# Redesigning a nanobody against a DUF732 protein

The target was a DUF732 domain-containing protein from Mycobacteriaceae: MFSRLTTASAIVAAALGSTLALSTGTATASPAQDEQFANILTQLDIPHESPEQAATLGNHICRLLAENGAAGPNPVPVVRGVVTTLTNGGLEKGQAVQVMRASAAIYCPQFGSVMGR

The starting nanobody, numbered sequentially rather than by an antibody scheme, was: QVQLQESGGGLVQAGDSLRLSCAASGRTSSIVRMGWFRQAPGKEREFVAGIGMIAGTTHYADFVKGRFTISRDNVKNTVYLQMNSLKPEDTAVYYCAANVLSVDARGLDSYDYWGQGTQVTVSS

The two are predicted to dock like this:
């Protein structure tokens, strides 16, 4: 009587070749970040051997901020301690503050608010 | 975990020169300052010279009077003390010291690690 049309096989949304761009999470700072940080050190008249060597300072500052609770309820002693120890390395206080701010901005932006920008 | 090893000490005549070396190993990327101290028999340990490992700034004790120069090689994680115009009163054990990056640093005089020392003897 009616409607013996079984609809043809809906074959397959075309494989659009959706190659998922697997971002295989590179855990390290990018060369562009290292160049950016090294340029800031240059502007501050802080010597460095290479962008890669400069980045070790920035990453170490970020590790100190994270490990000592800079995101916690009392960040002031952590920030002050990092600034003080940087001045032991021969930086003036203003340079030390700018190096710490640059480290956070480039390598650990989650700490940017505790730097007062 | 920083280890410091001094070398270059010895016996010399008054007026001679010596160069001391201090090689750092371990977590050397954490070092922000290195310095030299000395201790003569029966005396307290006293500061000789220091260098900032970030900016390269140097400081000297007054008794140095330009005879000693501190320098660094950040690639080798080594500091040097060039000692010229040595006098018998420079006879002492010379110690290398290092200060590291931390949140607990309270001032320029905070040294966290010390070497074993190297003997310098200046005969007249």
């Amino acid at each position: 009587m009616f409607s013996r049309l079984t609809t043809a096989s809906a074959i397959v949304a075309a494989a659009l070749g959706s190659t998922l761009a697997l971002s295989t999470g590179t855990a390290t700072a990018s060369p562009a970040q290292d160049e950016q940080f090294a340029n800031i050190l240059t502007q501050l008249d802080i010597p460095h051997e290479s962008p890669e060597q400069a980045a070790t300072l920035g990453n170490h500052i970020c590790r100190l901020l994270a490990e000592n609770g800079a995101a916690g309820p009392n960040p002031v002693p952590v920030v002050r301690g990092v600034v003080t120890t940087l001045t032991n390395g021969g930086l003036e206080k203003g340079q030390a503050v700018q190096v710490m701010r640059a480290s956070a901005a480039i390598y650990c932006p989650q700490f940017g608010s505790v730097m007062g920008r | 975990q920083v280890q410091l090893q001094e070398s270059g000490g010895g016996l010399v005549q008054a007026g001679d020169s010596l160069r001391l070396s201090c090689a750092a190993s371990g977590r050397t990327s954490s070092i922000v300052r290195m310095g030299w101290f000395r201790q003569a028999p029966g005396k307290e340990r006293e500061f000789v010279a220091g260098i900032g490992m970030i900016a390269g700034t140097t400081h000297y004790a007054d008794f140095v009077k330009g005879r000693f120069t501190i320098s660094r090689d950040n690639v080798k994680n080594t500091v040097y003390l060039q000692m010229n115009s040595l006098k018998p009163e420079d006879t002492a054990v010379y110690y290398c010291a290092a200060n590291v990056l931390s949140v607990d640093a309270r001032g320029l005089d905070s040294y966290d690690y010390w070497g074993q020392g190297t003997q310098v003897t200046v005969s007249s």

All structures and binding outcomes described here came from computation, not experiment.

## CDR1 and CDR3 along the target's helices

Round 1 made the CDR1 swap S30A, and predicted binding was unchanged. Serine and alanine both only grazed target H60, suggesting that the hydroxyl contributed little. Binder T57 traded its hydrogen bond to the backbone of target G90 for a packing contact. The starting design remained the incumbent, the best so far.

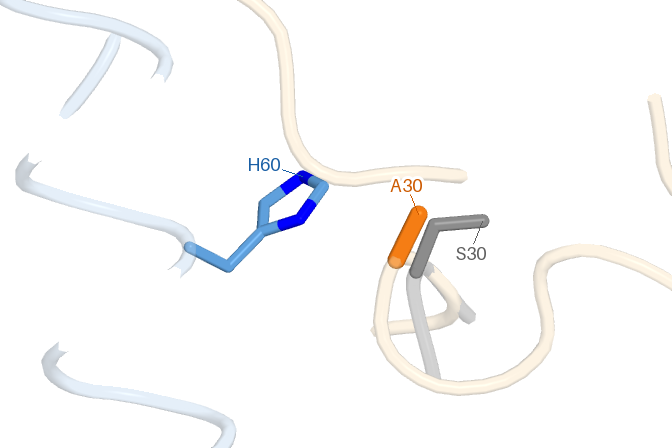
S30A beside target H60, with the old side chain gray, the new one orange and the target blue. Here and below, any dashes link polar atoms that lie close in one sampled model; the text follows the consensus of the predictions, so the two can differ.

Round 2 combined S102H and L108F in CDR3 and gave a far poorer predicted binder. In the incumbent, the backbone of S102 hydrogen-bonded to target T85, and L108 lay against target N88. The variant could not be placed reliably on the target. One or both rings may have crowded this helix, but their effects could not be separated.

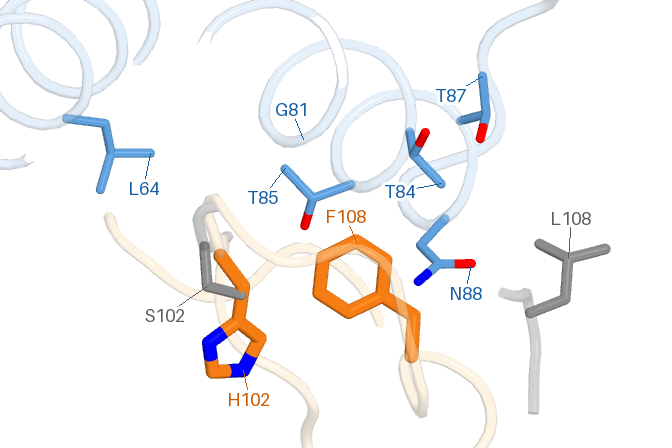
S102H and L108F, with target residues including T84, T85 and N88.

In round 3, S29D in CDR1 improved predicted binding, and the variant became the incumbent. Aspartate, like serine, merely brushed target H60, and binder T57 lost its hydrogen bond to target G90, so the contacts did not explain the gain. A negative charge may have suited a target helix bearing H60 and R63.

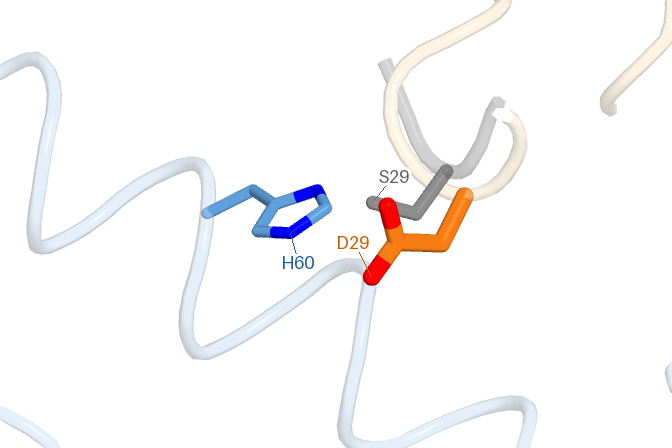
S29D beside target H60.

Round 4 tried L108M, which was expected neither to help nor to hurt and was not kept. Methionine preserved the packing against target N88, and both its backbone and binder N99 gained hydrogen bonds to that residue. The backbone of binder V100, however, lost its bond to target T85, perhaps offsetting the gains.

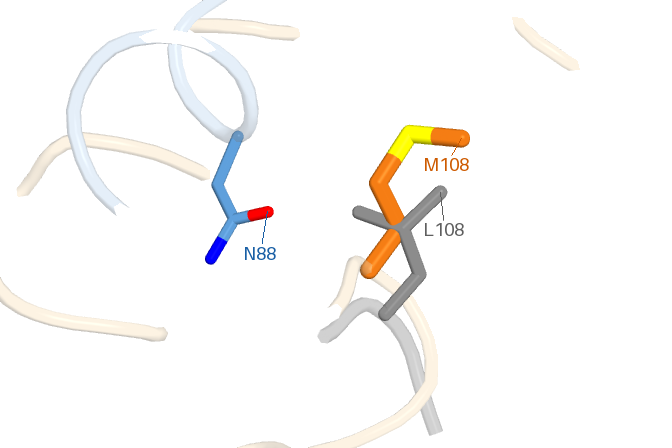
L108M beside target N88.

The CDR3 swap V103Y, in round 5, reduced predicted binding and was dropped. Valine had rested against target N68, and tyrosine reached target V78 as well. Wider contact thus brought no benefit, possibly because a large, rigid ring fitted poorly between the two helices.

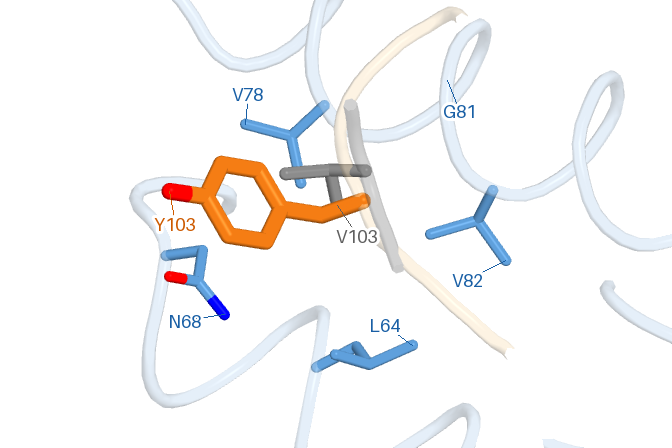
V103Y among target L64, N68, V78, G81 and V82.

## The helix bearing target T85 and N88

Round 6 paired R33Y in CDR1 with T57I in CDR2, and predicted binding was sharply reduced. Binder R33 had packed against target N88 and hydrogen-bonded to its backbone, while binder T57 lightly touched target G90. No dependable bound structure emerged for the variant. Losing arginine's long, polar reach was a plausible cause, although T57I could also have been responsible.

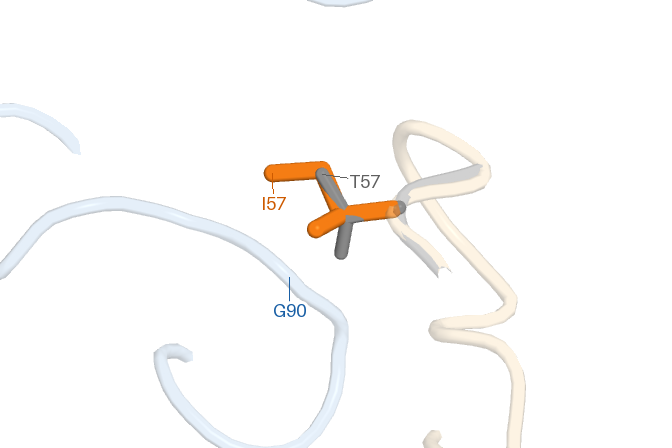
T57I near target G90, with the variant laid onto the earlier design's pose.

D29K and S102P together made a much poorer predicted binder in round 7, again without a trustworthy placement. Lysine reversed the charge beside target H60. Proline, which lacks an amide hydrogen and restricts the chain, may have disrupted the backbone hydrogen bond from binder position 102 to target T85. Either swap could have done the damage.

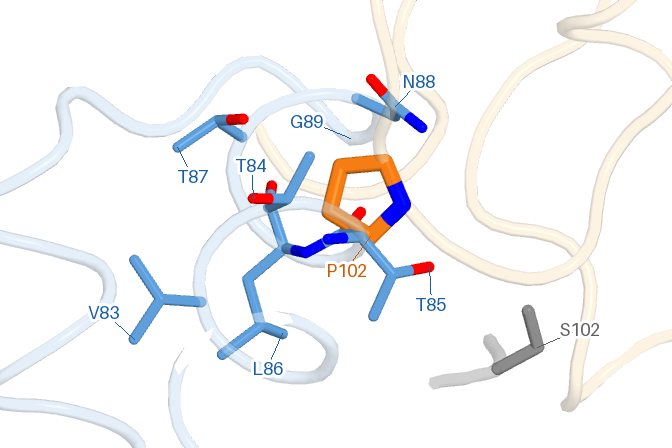
S102P with target V83 through G89, the variant superimposed on the earlier design's pose.

Round 8 introduced V103G and A105R in CDR3, a pair expected to hurt badly. Glycine gave up valine's packing against target N68 and only skimmed the surrounding surface. Where alanine had sat against target T84, arginine brought a positive charge near target R80. Binder I54 also lost its packing with target L57. Lost packing and repulsion may both have contributed, and the incumbent still carried only S29D.

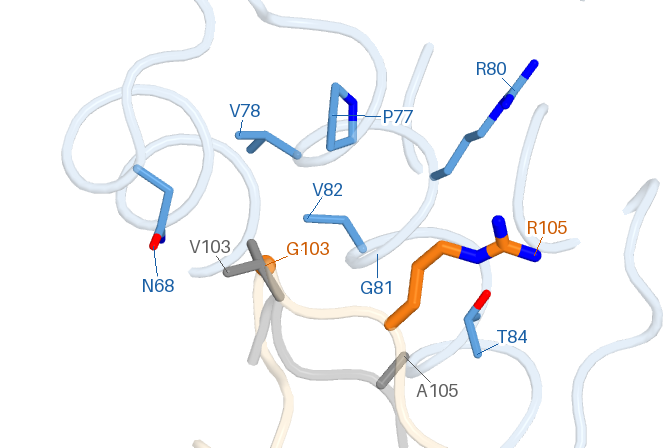
V103G and A105R, with target residues including N68, R80 and T84.

With G56P in CDR2 and N99Q in CDR3, round 9 produced a better predicted binder, and both swaps were carried forward. Asparagine had scarcely reached target N88, whereas the longer glutamine packed against it and formed a hydrogen bond. Binder position 56 shifted its faint contact from target G89 to target P47. Nearby, binder M53 and T57 gained hydrogen bonds to the backbones of target G89 and G90, respectively, and binder R27 no longer lay close to the like-charged target R63. Proline may have steadied CDR2, but neither swap could be credited alone.

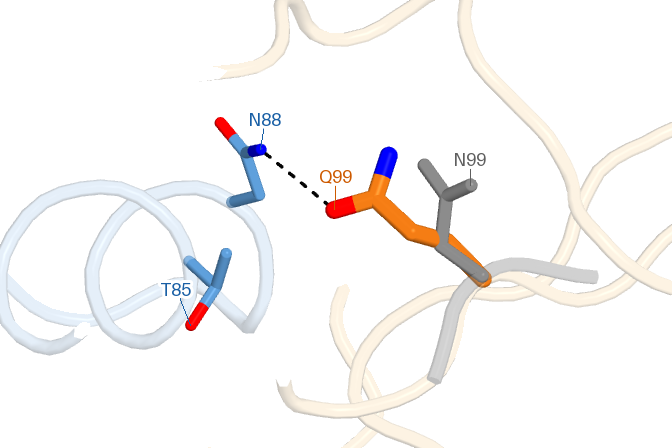
N99Q with target T85 and N88.

## CDR2 at the target's G90 loop, and the middle of CDR3

Round 10, with I54V and D104T, left predicted binding about level and the incumbent in place. The shorter valine kept the backbone bond to target G89 and the packing with target G89 and L91, but no longer packed against target L57 and L86. Either residue at binder position 104 only grazed target G81 and T85. New contacts, from binder V103 to target V78 and binder G107 to target N88, may have compensated.

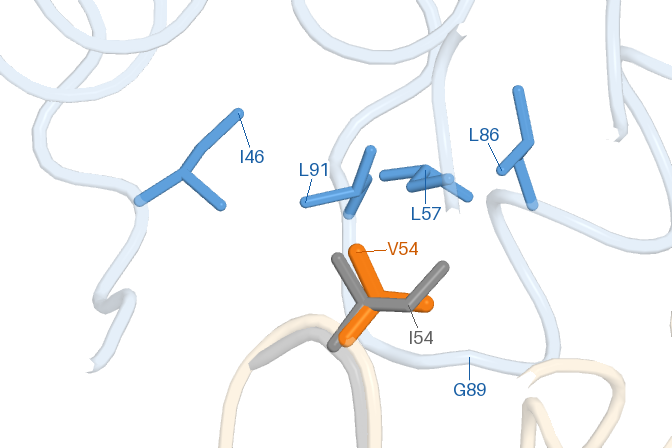
I54V among target I46, L57, L86, G89 and L91.

Round 11 tested A55I with S102N; predicted binding hardly moved, and neither was retained. Isoleucine extended alanine's packing from target G90 to target P47 and L91, but binder I54 lost its packing with target L57 and L86, and binder M53 lost its bond to target G89. The added bulk seemed simply to redistribute contact. Asparagine preserved the backbone bond to target T85.

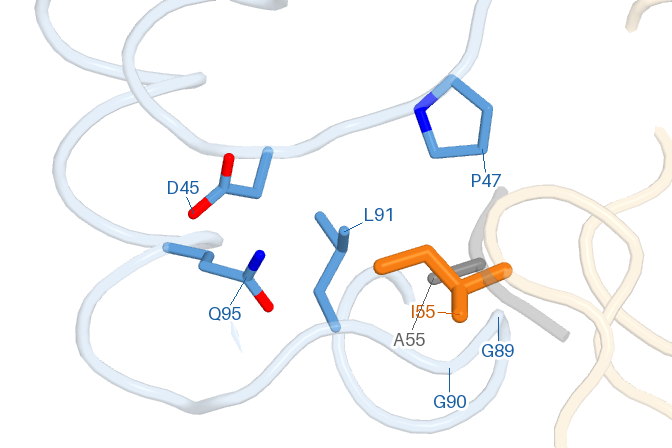
A55I with target residues including P47, G90 and L91.

T57F and A105D, in round 12, gave an equivalent predicted binder and were set aside. Phenylalanine still lay against target G90 but lacked threonine's hydrogen bond, while aspartate replaced alanine's packing against target T84 with a hydrogen bond. The two effects may have cancelled, or both may have been small.

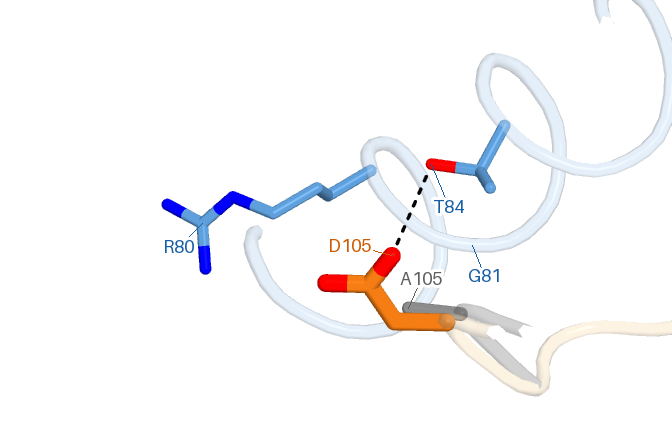
A105D near target R80, G81 and T84.

## Around target N88 and the flanks of CDR3

Round 13 combined R33L with V103E, and predicted binding was essentially unchanged, so the incumbent stood. Leucine packed against target N88 as arginine had, suggesting that a positive charge was dispensable there. Glutamate kept valine's contact with target N68 and exchanged target L64 for V78. Its flexible chain may have fitted more easily than tyrosine's ring.

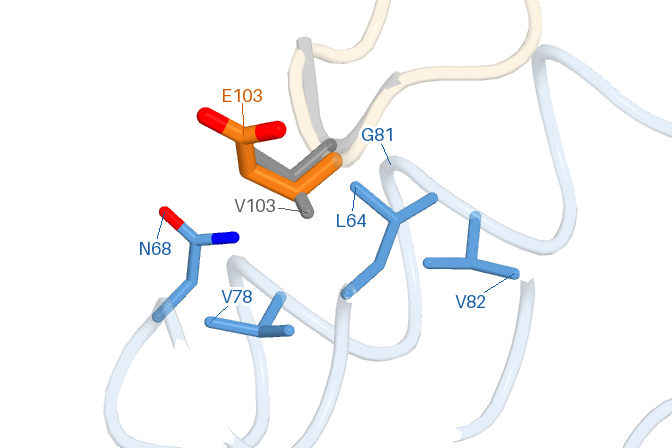
V103E among target L64, N68, V78, G81 and V82.

In round 14, Q99R and S102Q were together expected to help, and both entered the incumbent. Arginine packed against target N88 without glutamine's hydrogen bond, and binder Q102 maintained the backbone bond to target T85. The new contacts lay elsewhere: binder D29 hydrogen-bonded to target H60, and binder V103 packed against target G81. Meanwhile, binder L101 lost its packing with target L86, binder R106 lost a backbone bond to target N88, and binder R27 again approached target R63. A subtle resettling of the interface may have produced the gain, which could not be assigned to either swap.

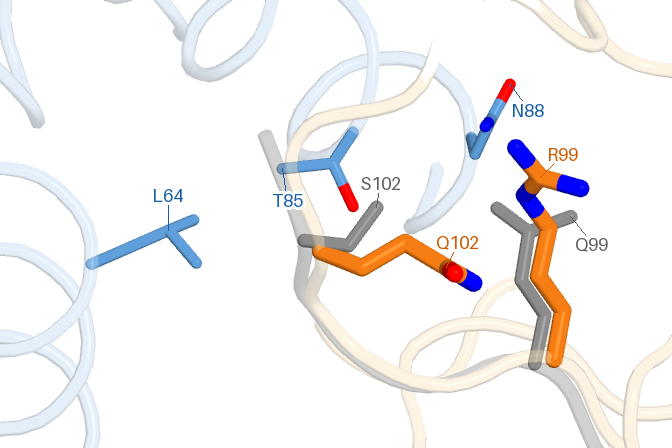
S102Q and Q99R with target L64, T85 and N88.

Round 15 made the CDR3 swap S110E, which had no clear effect on predicted binding and was not adopted. Neither side chain held a steady contact with the target, although binder V103 gained packing against target V78.

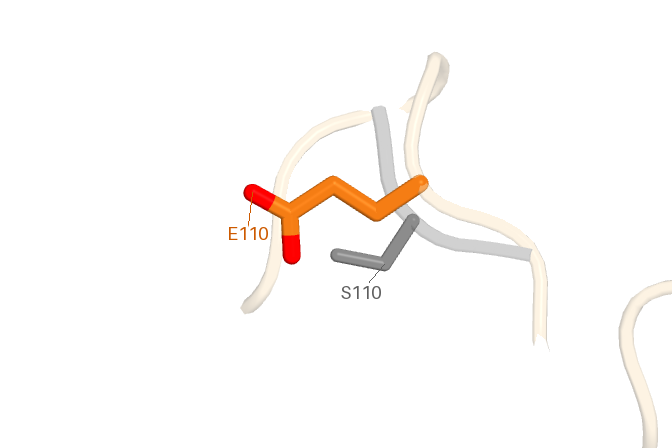
S110E, with no target residue close enough to be drawn.

## The interface as a whole

The best design came from round 14 and was a far better predicted binder than the start. It carried S29D, G56P, N99R and S102Q: QVQLQESGGGLVQAGDSLRLSCAASGRTDSIVRMGWFRQAPGKEREFVAGIGMIAPTTHYADFVKGRFTISRDNVKNTVYLQMNSLKPEDTAVYYCAARVLQVDARGLDSYDYWGQGTQVTVSS

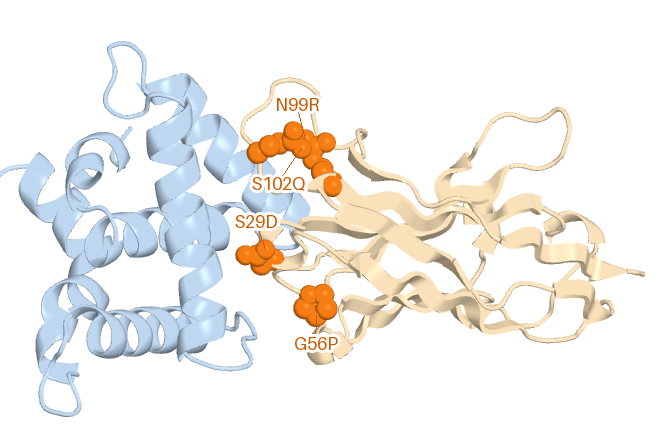
The final complex, with the target pale blue, the binder pale orange and the side chains that differ from the start as orange spheres.

The predictions favored a binder that paired the backbone of CDR2 residues 53 to 55 with target G89 and laid aliphatic side chains against the helices. Binder I54 covered target L57, L86 and L91, binder L101 met target H60, L64 and T85, and binder V103 met target L64, N68 and G81. Valine at 54 and glutamate at 103 were tolerated in paired swaps, while L101 was never varied.

Around this core, the favored design placed aspartate at 29 beside target H60, proline at 56, and long side chains at 33, 99 and 108 against target N88. Position 102 held target T85 through its backbone and accepted serine, asparagine or glutamine. The predictions disfavored tyrosine at 103. They also argued strongly against S102H with L108F, R33Y with T57I, D29K with S102P, and V103G with A105R. Although tested only as pairs, these swaps suggested avoiding rings against the target's T85 and N88 helix, loss of the side chain at binder position 103, and positive charge beside target H60 or R80.